# Side-chain recognition between a nanobody and a tick eclosion hormone-like protein

The target is an eclosion hormone-like protein from Rhipicephalinae.

Target sequence: MTWKPQLNWACVAIAVVHLVAARISTRLPEATMICIENCGQCKIMYGEYFDGGKCAEECVSTVGYIQPDCDIADTIIKYLRRKP

Starting nanobody (VHH) binder, numbered sequentially: QVQLVESGGGLVQAGGSLRLSCAASGSISSIWAMGWYRQAPGKQRDFLAVILSSGSAVYADSVKGRFTISRDNAKNTAYLQMNSLKVEDTAVYYCAALQGWYDPSRYWGQGTQVTVSS

Modelled complex:
């Protein structure tokens, strides 16, 4: 074994910088607008069963961190109602 | 069809202020969100702020504390108050809107030029 175990500190530092940059990018305010657009699509799809207002407000309060996907129940179940 | 018309752009000295307006018209019922973007030559279009019909708003970090978004729901108009302007704020400013209930499309205005001179 002719070289150190490979927690190379330069590579770790570069990886950490890239991870921080990626997190900053995923919090970009554009994500908020996309989040609100997705709420609108879900409201069209589910009509009165979908609470579009609650969805959009949470997009703003979380700066787009929530990512509703109208095809993935787990992402939207909290906005769905049983009664029209 | 929703039409958006921006106004209020122009030339201003660094440290100055401008207020942009974006009026929505056409076949509209309720606009869920209105927002502002800008694009400098050779750069991607950048998000600045969005405001919901409720008044809830979020800002890009680059303009927090200097820019304020507001809206008048009765007029379907959004405003962007820009204070403490810098040369790097020079760009074409675009309004965007989401109508919501039966049209998920994002609508764009034609843009208004803002030029900040030193």
């Amino acid at each position: 074994m002719t070289w150190k175990p490979q927690l190379n500190w330069a590579c770790v530092a570069i990886a950490v910088v890239h991870l921080v940059a990626a997190r900053i990018s995923t919090r970009l305010p554009e994500a908020t607008m996309i989040c609100i657009e997705n709420c609108g699509q879900c409201k069209i799809m589910y009509g009165e069963y979908f609470d579009g207002g609650k969805c959009a407000e949470e997009c703003v309060s979380t700066v787009g961190y929530i990512q509703p996907d109208c095809d993935i129940a787990d992402t939207i179940i909290k906005y769905l109602r049983r009664k029209p | 069809q929703v039409q958006l018309v921006e106004s209020g752009g122009g030339l201003v000295q660094a440290g100055g202020s401008l207020r942009l307006s974006c009026a929505a018209s056409g076949s509209i019922s309720s606009i869920w969100a209105m927002g502002w973007y800008r694009q400098a030559p050779g750069k991607q279009r950048d998000f600045l702020a969005v405001i919901l019909s409720s008044g809830s708003a979020v800002y890009a970090d680059s303009v927090k504390g200097r820019f304020t978004i507001s809206r008048d729901n009765a007029k379907n108009t959004a405003y962007l108050q820009m204070n403490s302007l810098k040369v790097e704020d020079t760009a074409v400013y675009y309004c965007a809107a989401l109508q919501g209930w039966y049209d998920p499309s994002r609508y764009w205005g034609q843009g208004t030029q803002v030029t900040v001179s030193s």

All structures and changes in binding described here are computed predictions, not laboratory measurements.

## 1. V58T

The starting binder is the first template. Its Val58, in CDR2, rests against target Thr32 and Val63. When V58T is applied, contact with the target is predicted to strengthen.

Thr58 still meets target Thr32 but trades Val63 for Val60. Binder Trp32 also gains target Ala56, and binder Val50 gains target Thr32. A similarly shaped but more polar side chain may let the surfaces settle closer. The mutation joins the template.

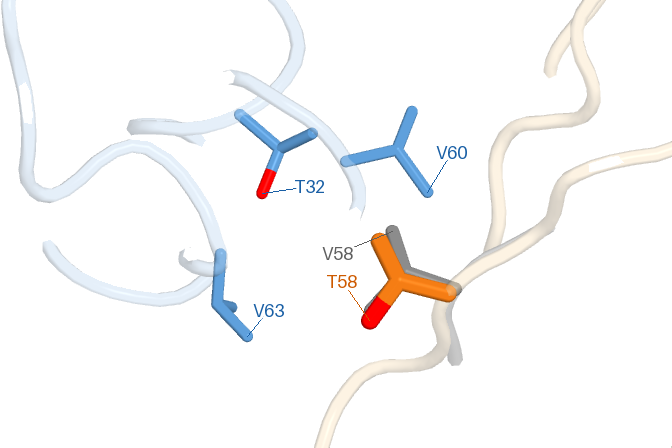
V58T, with the old side chain in gray, the new in orange, and target Thr32, Val60 and Val63 in blue. Dashes in these pictures mark polar contacts in a single prediction; the description keeps to bonds found in a majority of the models.

## 2. G100I and P104L

In the binder's CDR3, Gly100 has no consistent partner, while Pro104 lies against target Gln41 and Ile44. Against the target, the G100I/P104L candidate is predicted to perform better than the template.

Ile100 now covers target Gly40 and Ile44, Leu104 meets target Glu37, and binder Trp101 leaves target Lys43. Larger aliphatic groups plausibly bury more of this target helix, although neither mutation is tested alone. Both are carried forward.

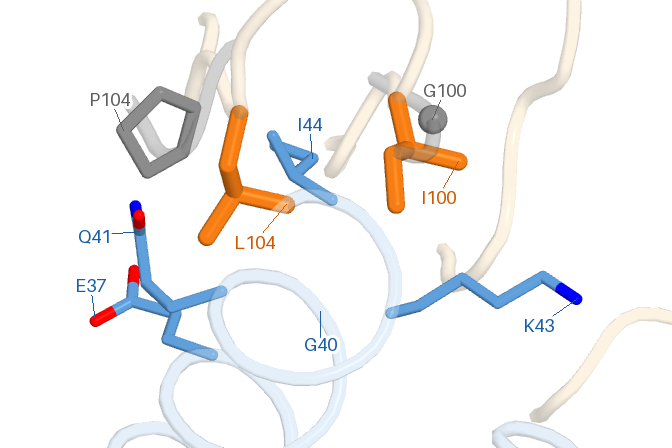
G100I and P104L with target Glu37, Gly40, Gln41, Lys43 and Ile44.

## 3. W32R and S54E

Binder Trp32, in CDR1, spans target Cys39, Gly40, Gly52 and Ala56, and Ser54 in CDR2 hydrogen-bonds to target Glu57. Predicted binding by the W32R/S54E candidate falls far behind that of the template.

No reliable binding arrangement emerges. Arginine would bring charge onto a largely nonpolar patch, and glutamate could repel target Glu57, so either or both may be responsible. Neither is kept.

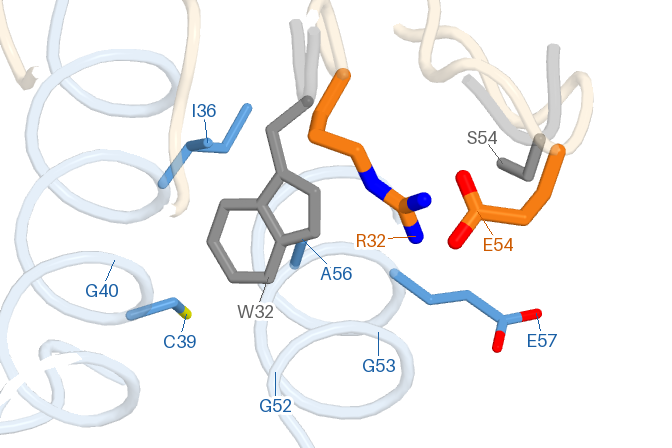
W32R and S54E with target residues including Cys39, Gly40, Gly52, Ala56 and Glu57.

## 4. R106V

Arg106 in the binder's CDR3 forms salt bridges with target Glu30 and Glu37. With R106V, contact with the target is expected to weaken sharply.

Val106 only grazes target Glu37, and binder Val50 loses target Ile36. A short, neutral side chain cannot pair with the carboxylates, which probably explains the loss. Arg106 stays.

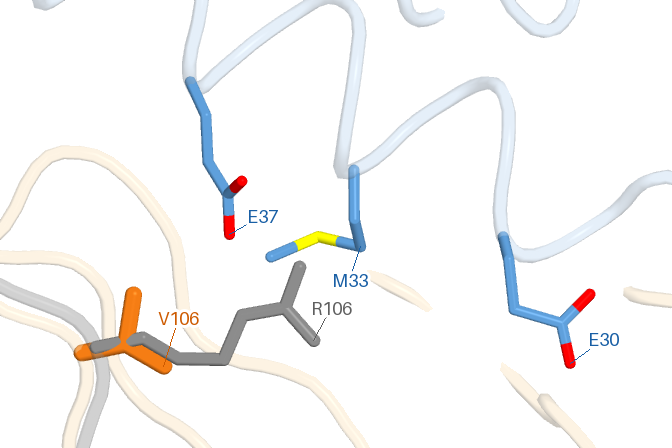
R106V with target Glu30, Met33 and Glu37.

## 5. S56A

Binder Ser56, in CDR2, hydrogen-bonds to target Glu57. The S56A candidate is predicted to perform on par with the template.

Ala56 gives up the bond and merely brushes target Glu57 and Val60, while binder Phe47 gains target Glu30. The hydroxyl appears dispensable, perhaps because binder Ser54 still engages the same carboxylate. The template is unchanged.

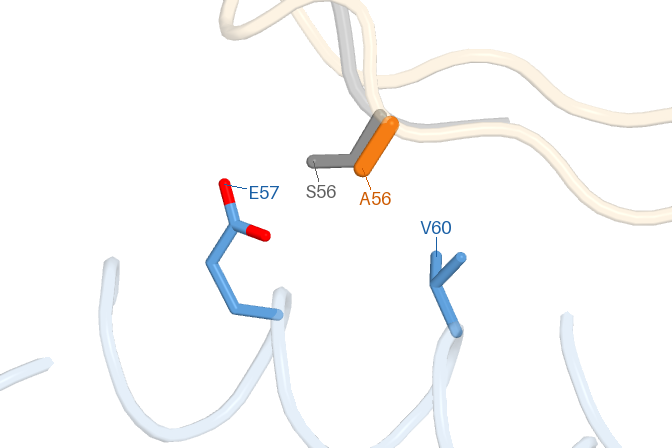
S56A with target Glu57 and Val60.

## 6. L52P and L104N

Binder Leu52, in CDR2, nestles among target Ile36, Ala56, Glu57 and Val60, and Leu104 in CDR3 touches target Glu37. Modelled binding by the L52P/L104N candidate trails that of the template by a wide margin.

The binder can no longer be placed with confidence. Proline may distort CDR2 and remove packing between target helices, while asparagine offers less nonpolar surface than leucine. Their effects cannot be separated, and both are discarded.

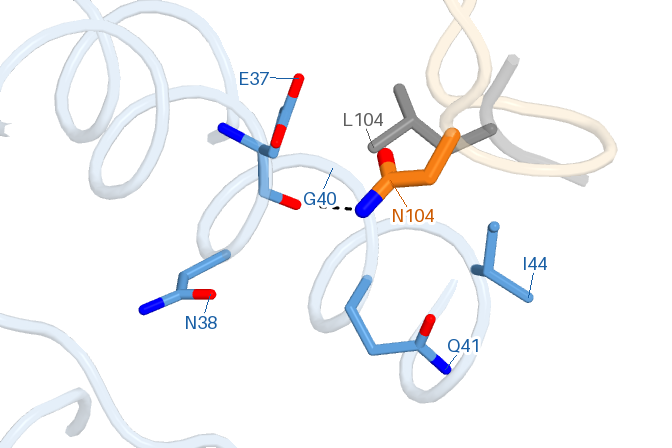
L104N with target Glu37, Asn38, Gly40, Gln41 and Ile44.

## 7. D103E

Asp103 in the binder's CDR3 makes only glancing contact with target Ile44. When D103E is applied, binding is predicted to strengthen.

Glu103 keeps the charge, adds a methylene group and touches target Ile44 just as lightly. The contacts do not explain the gain. The mutation enters the template.

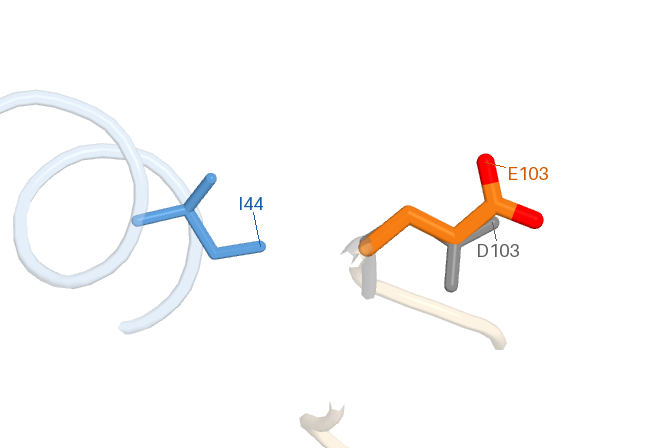
D103E with target Ile44.

## 8. S53E

Binder Ser53, in CDR2, has no lasting contact with the target. The S53E candidate is expected to perform about as well as the template.

Glu53 likewise finds no partner, though binder Leu98 picks up target Met33. The charge is probably tolerated because it stays outside the interface. The mutation is not adopted.

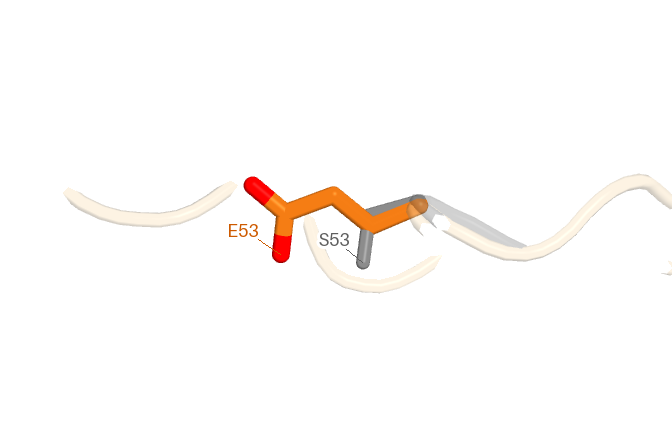
S53E, with the old binder laid onto the new pose and no target residue close enough to draw.

## 9. W32I

In the template, Trp32 of CDR1 covers target Cys39, Gly40, Lys43, Gly52 and Ala56. Predicted binding by the W32I candidate resembles that of the template.

Ile32 leans on target Ile36 instead, and binder Tyr37 and Leu98 both gain target Met33. Alternative hydrophobic packing seems to compensate for the missing ring. The template retains Trp32.

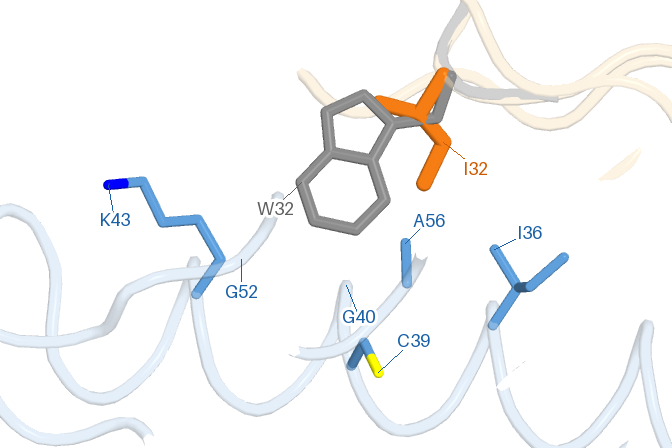
W32I with target Ile36, Cys39, Gly40, Lys43, Gly52 and Ala56.

## 10. W101G and Y102E

In the binder's CDR3, Trp101 now has no stable partner, and Tyr102 skims target Ile44. With W101G and Y102E applied, predicted binding remains essentially unchanged.

Gly101 and Glu102 each touch target Ile44 only faintly. Both aromatic rings appear expendable, presumably because neither buries much target surface. Neither mutation is carried forward.

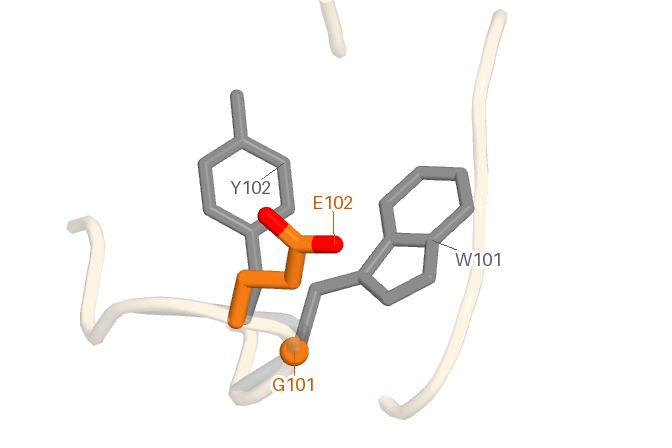
W101G and Y102E, with no target residue near enough to show.

## 11. L98R

Binder Leu98, in CDR3, sits against target Ile36 and Glu37. Against the target, the L98R candidate is predicted to perform far worse than the template.

The prediction yields no trustworthy complex. Although target Glu37 might seem to invite a salt bridge, a long, charged side chain probably cannot fit beside target Ile36 without a penalty for burial. Leu98 stays.

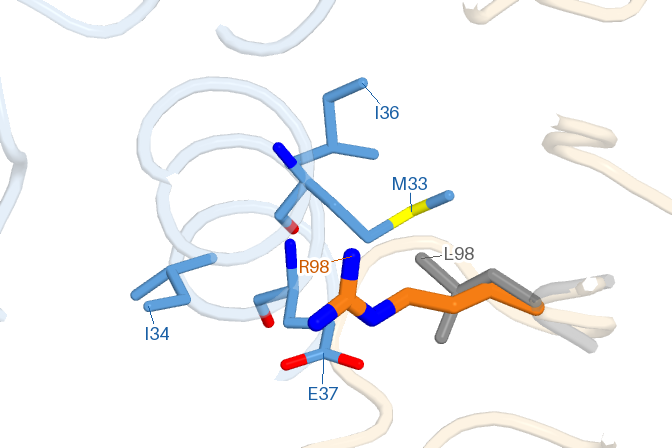
L98R laid onto the earlier design's pose, with target Met33, Ile34, Ile36 and Glu37.

## 12. Y102E

Binder Tyr102, which brushes target Ile44 from CDR3, is now mutated alone. Computed binding by the Y102E candidate is close to that of the template.

Glu102 keeps the marginal contact, while binder Ile100 loses target Lys43 at no evident cost. This suggests a peripheral position that accepts charge. The template keeps Tyr102.

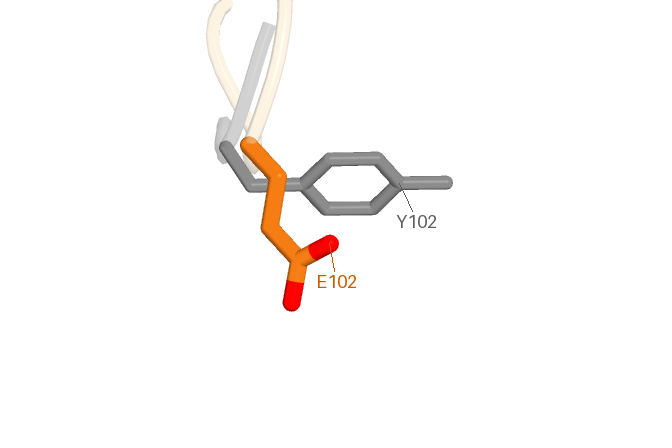
Y102E, with no target residue within drawing range.

## 13. S56G and I100A

Binder Ser56 hydrogen-bonds to target Glu57 from CDR2, and Ile100 in CDR3 lies across target Gly40, Lys43 and Ile44. When S56G and I100A are applied, contact with the target is predicted to weaken greatly.

Gly56 scarcely reaches target Val60, Ala100 only grazes target Gly40 and Ile44, and binder Val50 loses target Met33. Since S56A shows the hydrogen bond to be expendable, lost packing at position 100 is a likely cause, but glycine could also loosen CDR2. Both mutations are dropped.

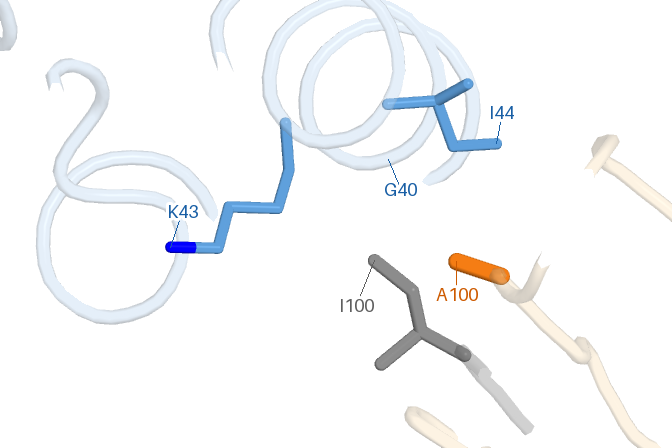
I100A with target Gly40, Lys43 and Ile44.

## 14. S56N and I100W

The same binder residues are now enlarged: Ser56, bonded to target Glu57, and Ile100, over target Gly40, Lys43 and Ile44. The S56N/I100W candidate is predicted to perform worse than the template.

Asn56 preserves the hydrogen bond and presses against target Glu57. Trp100 keeps target Gly40 and Lys43 but misses Ile44, and binder Trp32 loses target Lys43. The bulky ring may fit poorly, though asparagine could contribute too. Neither is kept.

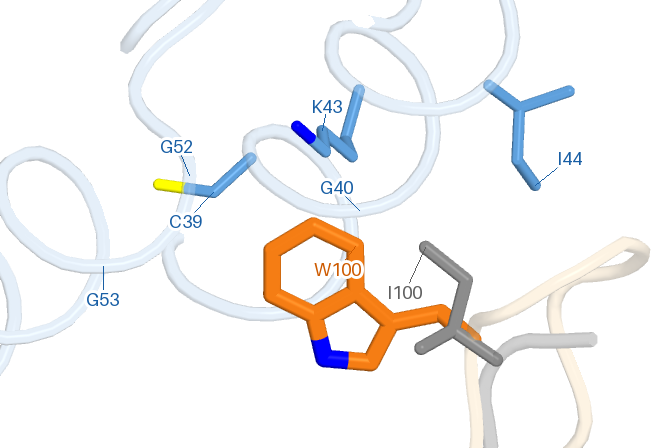
I100W with target Cys39, Gly40, Lys43, Ile44, Gly52 and Gly53.

## 15. V50L

Binder Val50, in CDR2, contacts target Thr32, Met33 and Ile36. Modelled binding by the V50L candidate roughly matches that of the template.

Leu50 has the same partners. Elsewhere, binder Leu98 gains target Met33 and binder Ile100 loses target Lys43. The site apparently accommodates an extra carbon without benefiting from it. Val50 remains.

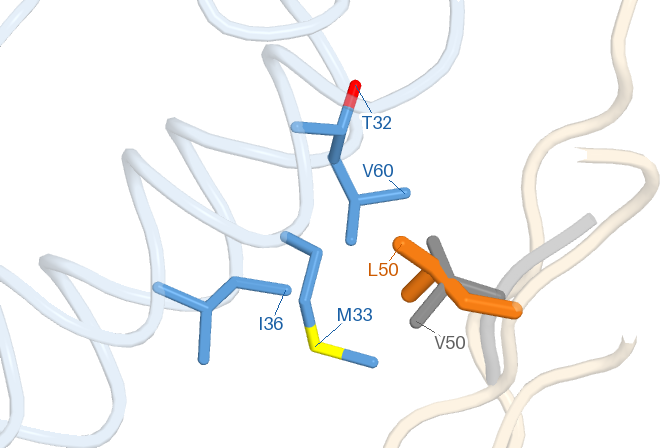
V50L with target Thr32, Met33, Ile36 and Val60.

## 16. Y102H

Tyr102 in the binder's CDR3 lies just within reach of target Ile44. With Y102H, contact with the target is expected to hold steady.

His102 is equally peripheral, and binder Ile100 again loses target Lys43. As with glutamate, the side chain probably touches too little to matter. The template stands.

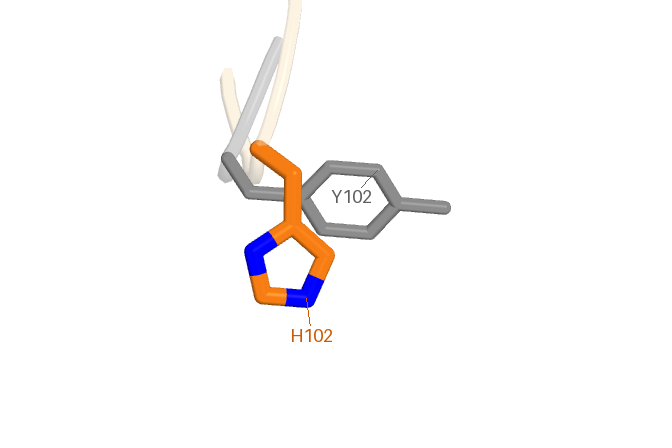
Y102H, with no target residue close enough to appear.

## The resulting design and what the target favors

The best design is candidate 7, carrying V58T, G100I, D103E and P104L. Its predicted binding is far better than that of the starting nanobody, and its interface is modelled with confidence.

Final sequence: QVQLVESGGGLVQAGGSLRLSCAASGSISSIWAMGWYRQAPGKQRDFLAVILSSGSATYADSVKGRFTISRDNAKNTAYLQMNSLKVEDTAVYYCAALQIWYELSRYWGQGTQVTVSS

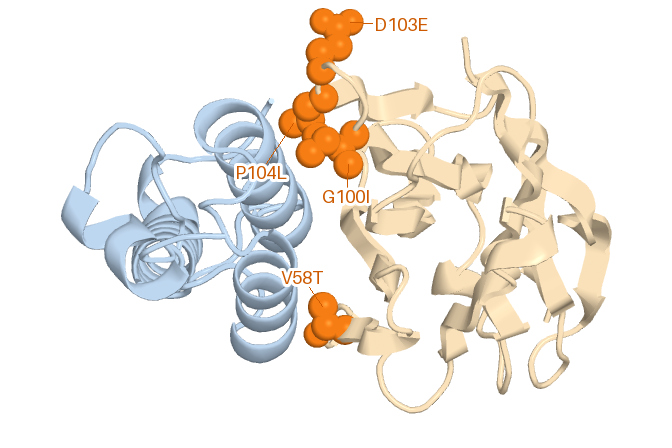
The final complex, with the target in pale blue, the binder in pale orange and side chains that differ from the start as orange spheres.

The predictions favor a hydrophobic center around target Ile36, supplied by binder Ala33, Val50, Leu52 and Leu98. Binder position 50 accepts valine or leucine, and position 32 tryptophan or isoleucine. Medium-sized aliphatic side chains, favored as the binder pair Ile100 and Leu104, extend the coverage from target Glu37 to Ile44. At binder position 58, threonine is preferred to valine.

Around this center, the target's acids favor positive charge and hydrogen-bond donors. Binder Arg106 bridges target Glu30 and Glu37, and binder Ser54 and Ser56 bond to target Glu57, although the Ser56 hydroxyl can be spared. Framework Tyr37 and Phe47 meet target Glu30 and Pro29, respectively, but are untested. Binder positions 53, 101 and 102 tolerate the mutations tried, and glutamate is favored at 103 for no evident structural reason.

The predictions argue most directly against putting arginine at binder position 98 or exchanging Arg106 for a short neutral residue. With less certainty about the individual culprit, they also discourage the pairs W32R/S54E and L52P/L104N, and shrinking or enlarging Ile100 together with Ser56.